# Redesigning a minibinder for a DUF3486 family protein

Our target is a DUF3486 family protein from Desulfovibrionaceae.

Target sequence: MGRKSTLRRLPPEIQNEINRILSEGRLTLDELLEHLRGIGVEGVSRSALGRQKQKIDKVAAKLRQSREITSALVRELGEDSTAGEQGRLLVETLRGMVYDHLQECIDEGAPVDPKNLMTLARALKDMAQATRMSQDYELKLKEEARREAERKVEEAASRAAAQSAGLTPEQALERMKAIYRGEA

Starting binder: SEEIEEFEEKLMEDIEIAVSAGFSKEEIKSLVIASLIDKAKEIKGDEELEKELVEKIEEIKEKLDEILSQ

Computed backbone of the complex, before any changes:
């Protein structure tokens, strides 16, 4: 026989508004209380909002880590010569869920090169290759992000180096600051 | 078992919070998959818990589909 929190007794629209504001993190709890009072919502304590924010923050942290966690954990579950029948079935079930999810992301519109996505989709039909491809896909996404960051740094360094060849130390420093700020 | 039931209850709470906070369907599915994999790692080698988790996955998928269809 469990009790609902004070927040869960509010109209659903108000609960959703509270949760969205808490998730956005743009208001302090006191600012949120003032907002709620301004629209006529009463009976909400600061401590109830604080507890709700803690729940939301934990979920958000899990969400931010989910791709990295999935890749690492799939590898750890993969090979185990001592695994029993139920352990192997569990691993295969989870691999299937990973494959289905990745396929949905590909089908609904990827921001990445379509050729890479087609290659990934073809590999998803093979359970052994899908495990390897899931790791390859995560590595490819991380590598693309790393390469883009490196290109931006390299581009900024190259502009600074080219300019500093004919500049005083003070001019070179000011030029480099302008490039890093995106003004040059 | 009590361990798998507690895991499911906490996961369903996390899903409800994520929906209420406005996270996307794709994000919520990623959360569920990551949570299941983390639990599978935690119970690795315990055949009874592994069997129970496999059986629970179908219930979780159905509940998730129902929630996300709204």
């Amino acid at each position: 026989m469990g009790r609902k929190s004070t927040l869960r007794r509010l109209p659903p629209e108000i609960q959703n508004e509270i949760n969205r504001i808490l998730s956005e993190g743009r208001l302090t709890l006191d600012e949120l209380l003032e907002h709620l009072r301004g629209i006529g919502v009463e009976g909400v304590s600061r401590s109830a909002l604080g507890r709700q924010k803690q729940k939301i923050d934990k979920v958000a942290a899990k969400l931010r880590q989910s791709r990295e966690i999935t890749s690492a954990l799939v590898r750890e579950l993969g090979e185990d010569s001592t695994a029993g029948e139920q352990g192997r079935l569990l691993v295969e079930t989870l691999r299937g869920m990973v494959y289905d999810h990745l396929q949905e992301c590909i089908d609904e519109g990827a921001p990445v090169d379509p050729k890479n996505l087609m290659t990934l989709a073809r590999a998803l039909k093979d359970m052994a290759q899908a495990t390897r491809m899931s790791q390859d896909y995560e590595l490819k996404l991380k590598e693309e992000a790393r390469r883009e960051a490196e290109r931006k740094v390299e581009e900024a360094a190259s502009r600074a180096a080219a300019q500093s060849a004919g500049l005083t130390p003070e001019q070179a420093l000011e030029r480099m600051k302008a490039i890093y700020r995106g003004e040059a | 078992s009590e361990e798998i039931e507690e895991f499911e209850e906490k996961l369903m709470e996390d899903i409800e919070i994520a929906v209420s906070a406005g996270f996307s369907k794709e994000e919520i599915k990623s959360l569920v998959i990551a949570s299941l994999i983390d639990k599978a790692k935690e119970i690795k080698g315990d055949e009874e818990l592994e069997k129970e988790l496999v059986e629970k996955i179908e219930e979780i998928k159905e509940k998730l589909d129902e929630i996300l269809s709204q």

Every structure and binding outcome here is a computed prediction, with nothing measured at the bench.

## 1. Ser20→Asp

We begin in the binder's first helix, where Ser20 rests against target Asn19. Replacing it with aspartate loosens the predicted hold. The variant cannot be placed reliably, so we have no contacts to explain why, and we keep the starting design as our baseline.

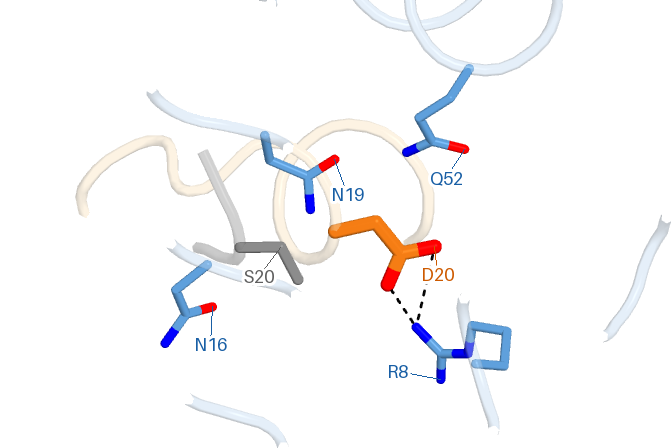
Ser20→Asp near target Asn16 and Asn19, with the old side chain gray, the new one orange and target residues blue. Each close-up shows one of several predicted models, with close polar atoms joined by dashes; the discussion ignores those that don't recur across predictions.

## 2. Ser30→Asn and Ala34→Asn

In the binder's second helix, Ser30 hydrogen-bonds to target His101 and Ala34 touches target Ser66. Two asparagines make this a much weaker predicted binder, again of uncertain placement. Burying polar amides may be costly, but we cannot separate the replacements. Both are dropped.

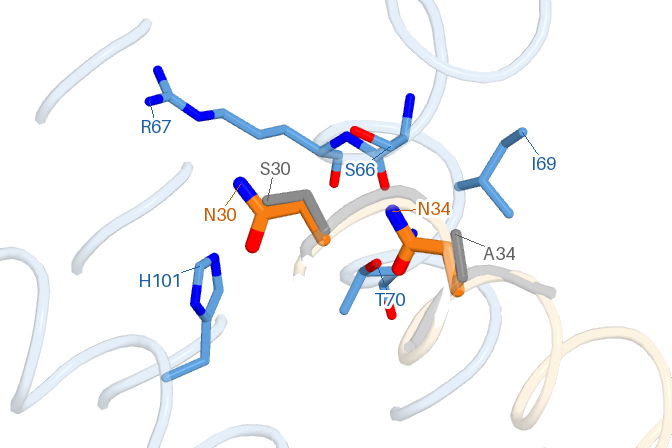
Ser30→Asn and Ala34→Asn, overlaid on the earlier design's pose, near target Ser66, Thr70 and His101.

## 3. Asp38→Gln

Further along that helix, Asp38 just grazes target Leu73. With glutamine, the model gives improved binding, and this becomes the baseline. Gln38 has no consistent partner, though binder Ser20 gains a hydrogen bond to target Asn19. Shedding a charge or favoring the helix might help; the local contacts don't tell us.

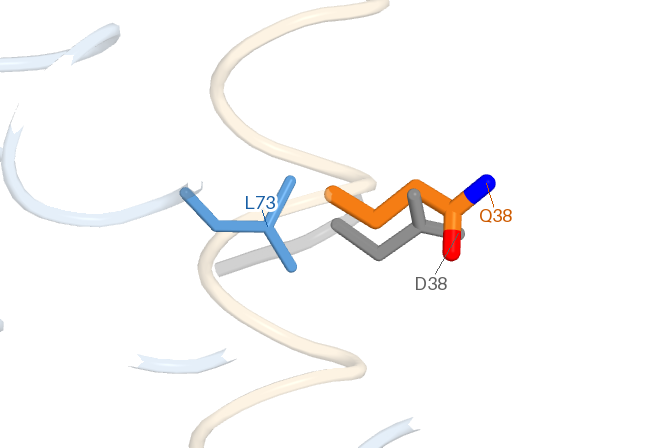
Asp38→Gln beside target Leu73.

## 4. Glu26→Tyr

Near the start of the second helix, Glu26 touches target Cys105. With tyrosine, predicted affinity rises above the baseline, and we keep it. Tyr26 contacts the target's Cys105 and Ala110 and hydrogen-bonds to its Glu108, while binder Lys25 gains a salt bridge to target Glu104. An uncharged ring probably suits this acidic patch better than another carboxylate.

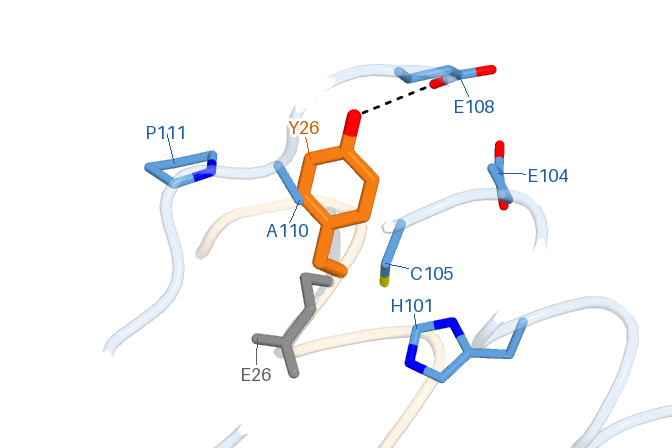
Glu26→Tyr among target Glu104, Cys105, Glu108 and Ala110.

## 5. Ala40→Ile

Late in the same helix, Ala40 sits against target Leu77 and Leu90. For isoleucine, the computed outcome is a loss, so alanine stays. Ile40 additionally reaches target Leu94, but binder Ile33 loses target Met97. Perhaps the extra bulk shifts the helix, trading one contact for another.

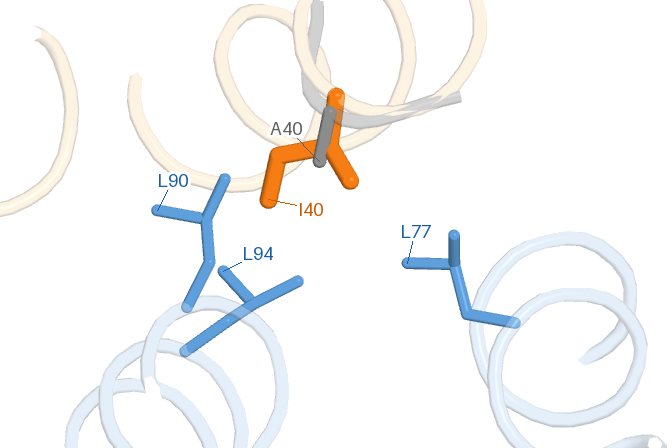
Ala40→Ile facing target Leu77, Leu90 and Leu94.

## 6. Ser20→His and Lys25→Arg

Binder Ser20 now hydrogen-bonds to target Asn16 and Asn19, and Lys25, in the second helix, pairs with target Glu104 and Glu108. Histidine and arginine together leave the predicted hold far looser, and we discard them. Arg25 preserves those salt bridges, but His20 makes only a backbone hydrogen bond to Asn19, which binder Ala21 stops touching. Position 20 looks the likelier cause, though it isn't isolated.

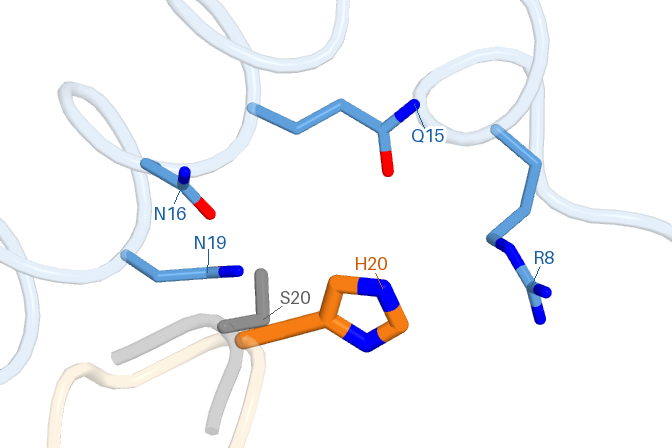
Ser20→His near target Asn16 and Asn19.

## 7. Ser30→Trp

Back to binder Ser30 and its hydrogen bond with target His101. Tryptophan makes a stronger predicted binder, our new baseline. Trp30 retains that bond and spreads against the target's Arg67, Thr70, His101 and Leu120. Binder Tyr26 also engages His101, although Ala21 loses target Asn19. The ring seems to fill space that serine left empty.

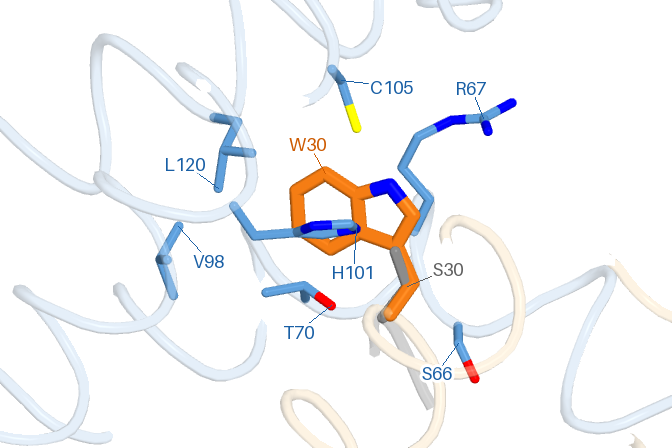
Ser30→Trp among target Arg67, Thr70, His101 and Leu120.

## 8. Ile37→Leu

Midway along the second helix, Ile37 meets target Leu73, Leu77 and Leu94. With leucine, modelled binding improves, and we carry it forward. Leu37 exchanges Leu77 for target Thr70 and Val74. Elsewhere, binder Ile57 gains Leu94, while binder Glu16 loses a salt bridge to target Arg8. These side chains are isomers, so shape probably matters here.

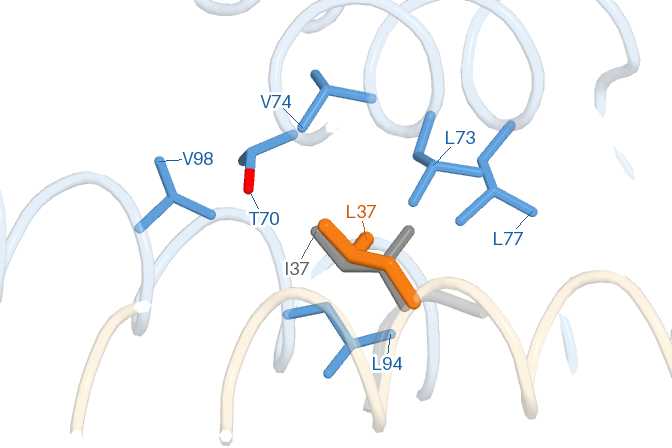
Ile37→Leu among target Thr70, Leu73, Val74, Leu77 and Leu94.

## 9. Val54→Tyr

In the binder's third helix, Val54 lies against target Leu89 and Leu90. With tyrosine, predicted affinity hardly departs from the baseline, so valine remains. Tyr54 adds target Thr93, and binder Lys41 gains target Leu73, but binder Glu50 loses its packing with target Gly87. There is apparently room for a ring, with little reward.

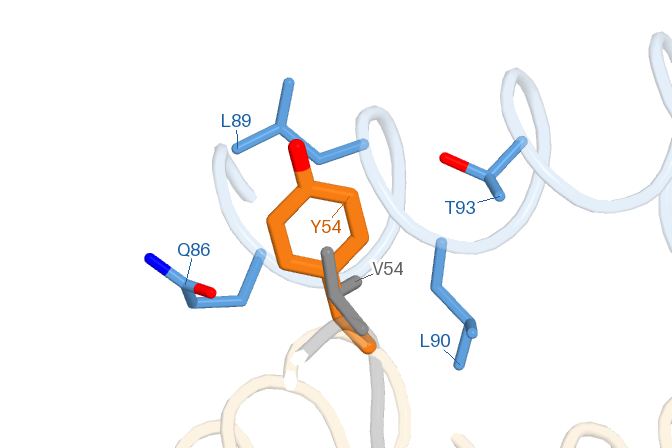
Val54→Tyr beside target Leu89, Leu90 and Thr93.

## 10. Leu36→Trp and Lys44→Tyr

Leu36, in the second helix, contacts target Leu94 and Met97. Lys44, in the following loop, forms a salt bridge and a hydrogen bond with target Asp80. For tryptophan and tyrosine together, the computed outcome is a heavy loss, and neither is kept. With no dependable model of the complex, we can only suspect crowding, the missing charge, or both.

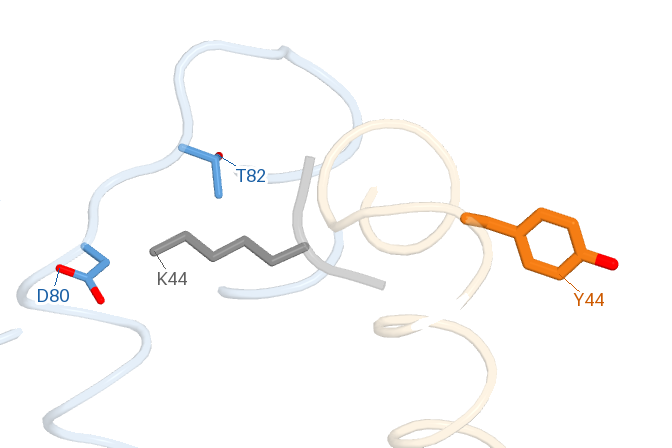
Lys44→Tyr, overlaid on the earlier design's pose, near target Asp80 and Thr82.

## 11. Ile17→Leu and Val54→Ile

Ile17, in the first helix, touches target Lys55, Ile56 and Val59, while binder Val54 touches target Leu89 and Leu90. Leucine and isoleucine tighten the predicted hold, and both join the baseline. Leu17 gives up Val59, Ile54 adds target Gln86, and binder Ile57 gains target Met97. Better hydrophobic fit is plausible, but the credit belongs to the pair.

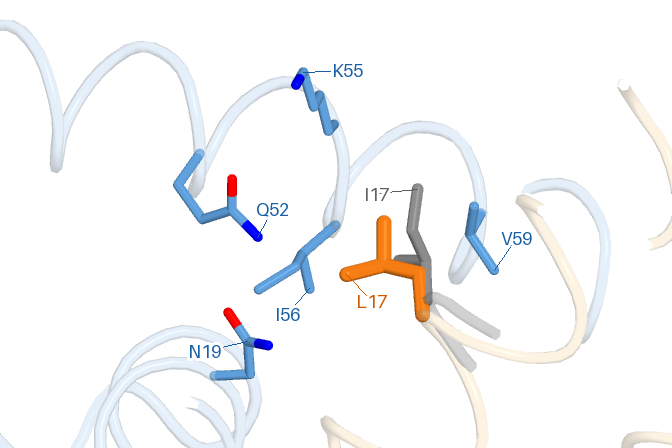
Ile17→Leu near target Lys55, Ile56 and Val59.

## 12. Lys44→Arg

Return to the binder's loop, where Lys44 pairs with target Asp80. Arginine leaves us with about as good a predicted binder, so lysine stays. Arg44 maintains the salt bridge and leans against Asp80 and target Leu77. Either positive side chain seems to serve.

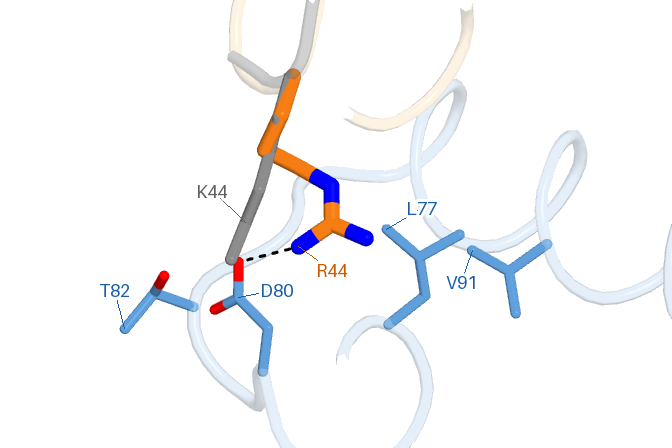
Lys44→Arg beside target Leu77 and Asp80.

## 13. Leu17→Asn and Lys25→Arg

Binder Leu17 rests on target Lys55 and Ile56, and binder Lys25 bridges to target Glu104 and Glu108. With asparagine and arginine, the model gives severely impaired binding, and the baseline stands. Arg25 holds its salt bridges, while Asn17 only brushes Lys55 and target Val59. Lost hydrophobic contact is the natural suspect, but both variants containing Arg25 fare badly, so we cannot clear it.

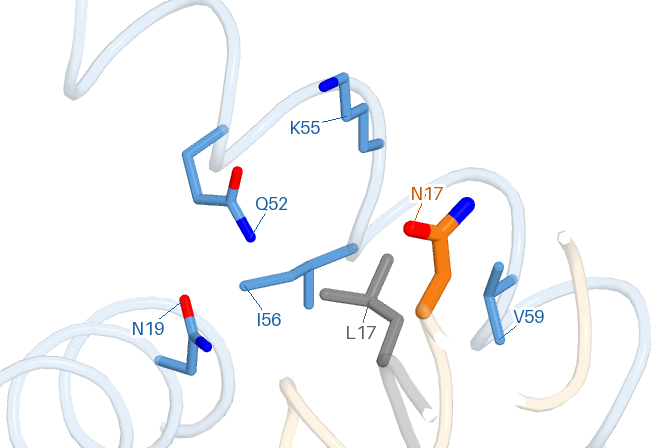
Leu17→Asn near target Lys55, Ile56 and Val59.

## 14. Trp30→Ile

Binder Trp30 now contacts target Arg67, His101, Leu102 and Leu120, and hydrogen-bonds to His101. With isoleucine, predicted affinity stays near the baseline, and we retain tryptophan. Ile30 lies against target Ser66, Arg67 and Thr70, while binder Tyr26 lets go of His101 and target Glu104 and reaches target Pro111. So hydrophobic filling at position 30 may matter more than the hydrogen bond.

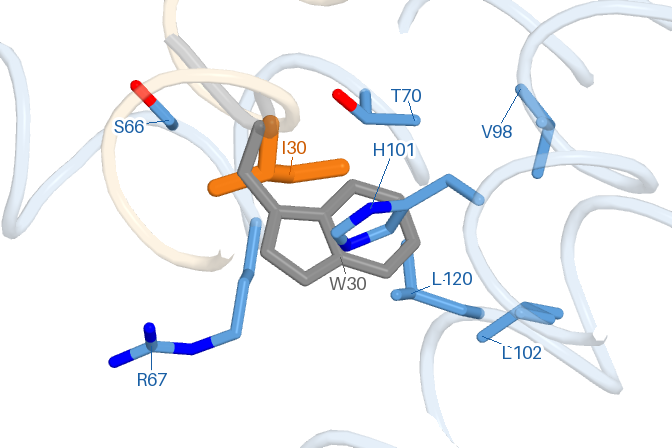
Trp30→Ile among target Ser66, Arg67, Thr70 and His101.

## 15. Leu37→Asp and Ala40→Leu

Binder Leu37 nestles among target Thr70, Leu73, Val74 and Leu94, and binder Ala40 touches target Leu90. For aspartate and leucine together, the computed outcome is a large loss, and we drop both. Asp37 keeps only Leu73 and brings its negative charge near target Glu76. Leu40 adds target Val91 and Leu94, but binder Trp30 and Ile57 lose target Arg67 and Met97, respectively. Misplaced charge and excess bulk could each contribute.

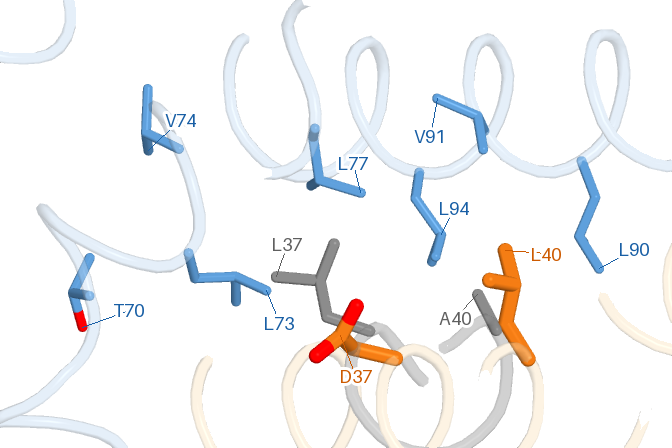
Leu37→Asp and Ala40→Leu near target Leu73, Val74, Leu90 and Leu94.

## 16. Glu27→Met

Early in the second helix, Glu27 makes glancing contact with target Leu63. Methionine leaves the predicted hold much as it was, so glutamate stays. Met27 settles against Leu63, but binder Trp30 loses its hydrogen bond to target His101, and Glu50 its packing with target Gly87. These changes may cancel out.

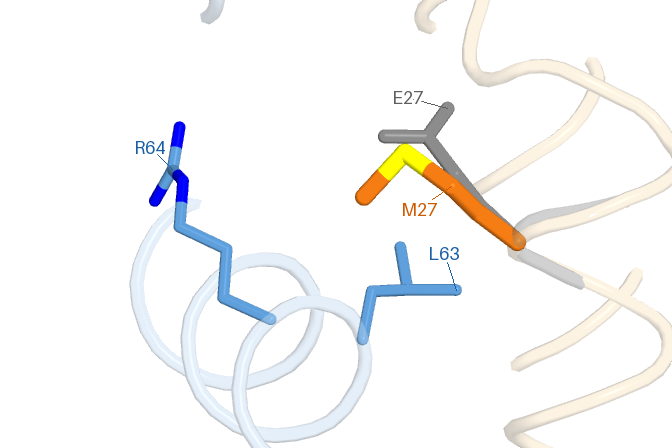
Glu27→Met beside target Leu63 and Arg64.

## What this target wants

Our best design is the variant from trial 11, carrying Ile17→Leu, Glu26→Tyr, Ser30→Trp, Ile37→Leu, Asp38→Gln and Val54→Ile. It is predicted to bind far better than the starting design, with a confidently modelled interface.

Final binder: SEEIEEFEEKLMEDIELAVSAGFSKYEIKWLVIASLLQKAKEIKGDEELEKELIEKIEEIKEKLDEILSQ

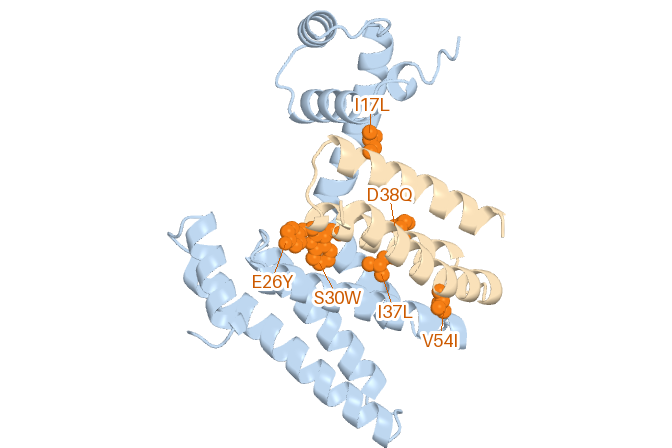
The final complex, target pale blue and binder pale orange, with side chains that differ from the start as orange spheres.

The predictions favor a hydrophobic center. The binder's Ile33, Leu36 and Leu37, together with Leu53, Ile54 and Ile57, cover a target surface including Leu73, Val74, Leu90, Leu94 and Met97. Binder position 37 prefers leucine to isoleucine, and position 30 takes tryptophan or isoleucine. To one side, binder Leu17, Phe23 and Leu31 meet the target helix running from Lys55 to Leu63.

Around that center, the predictions favor polar complements: binder Tyr26 by target Glu108, a positive residue at 44 for target Asp80, and uncharged glutamine at 38. Salt bridges persist from binder Asp14 to target Lys62, Lys41 to Glu76, and Lys25 and Lys29 to Glu104.

They favor keeping binder Ser20 and Ala40 small. They also argue against polar residues at 17, 34 and 37, and against aromatics at 36 and 44, though that evidence comes only from paired replacements. And an added contact is not enough: as position 40 suggests, it has to leave the rest of the interface well seated.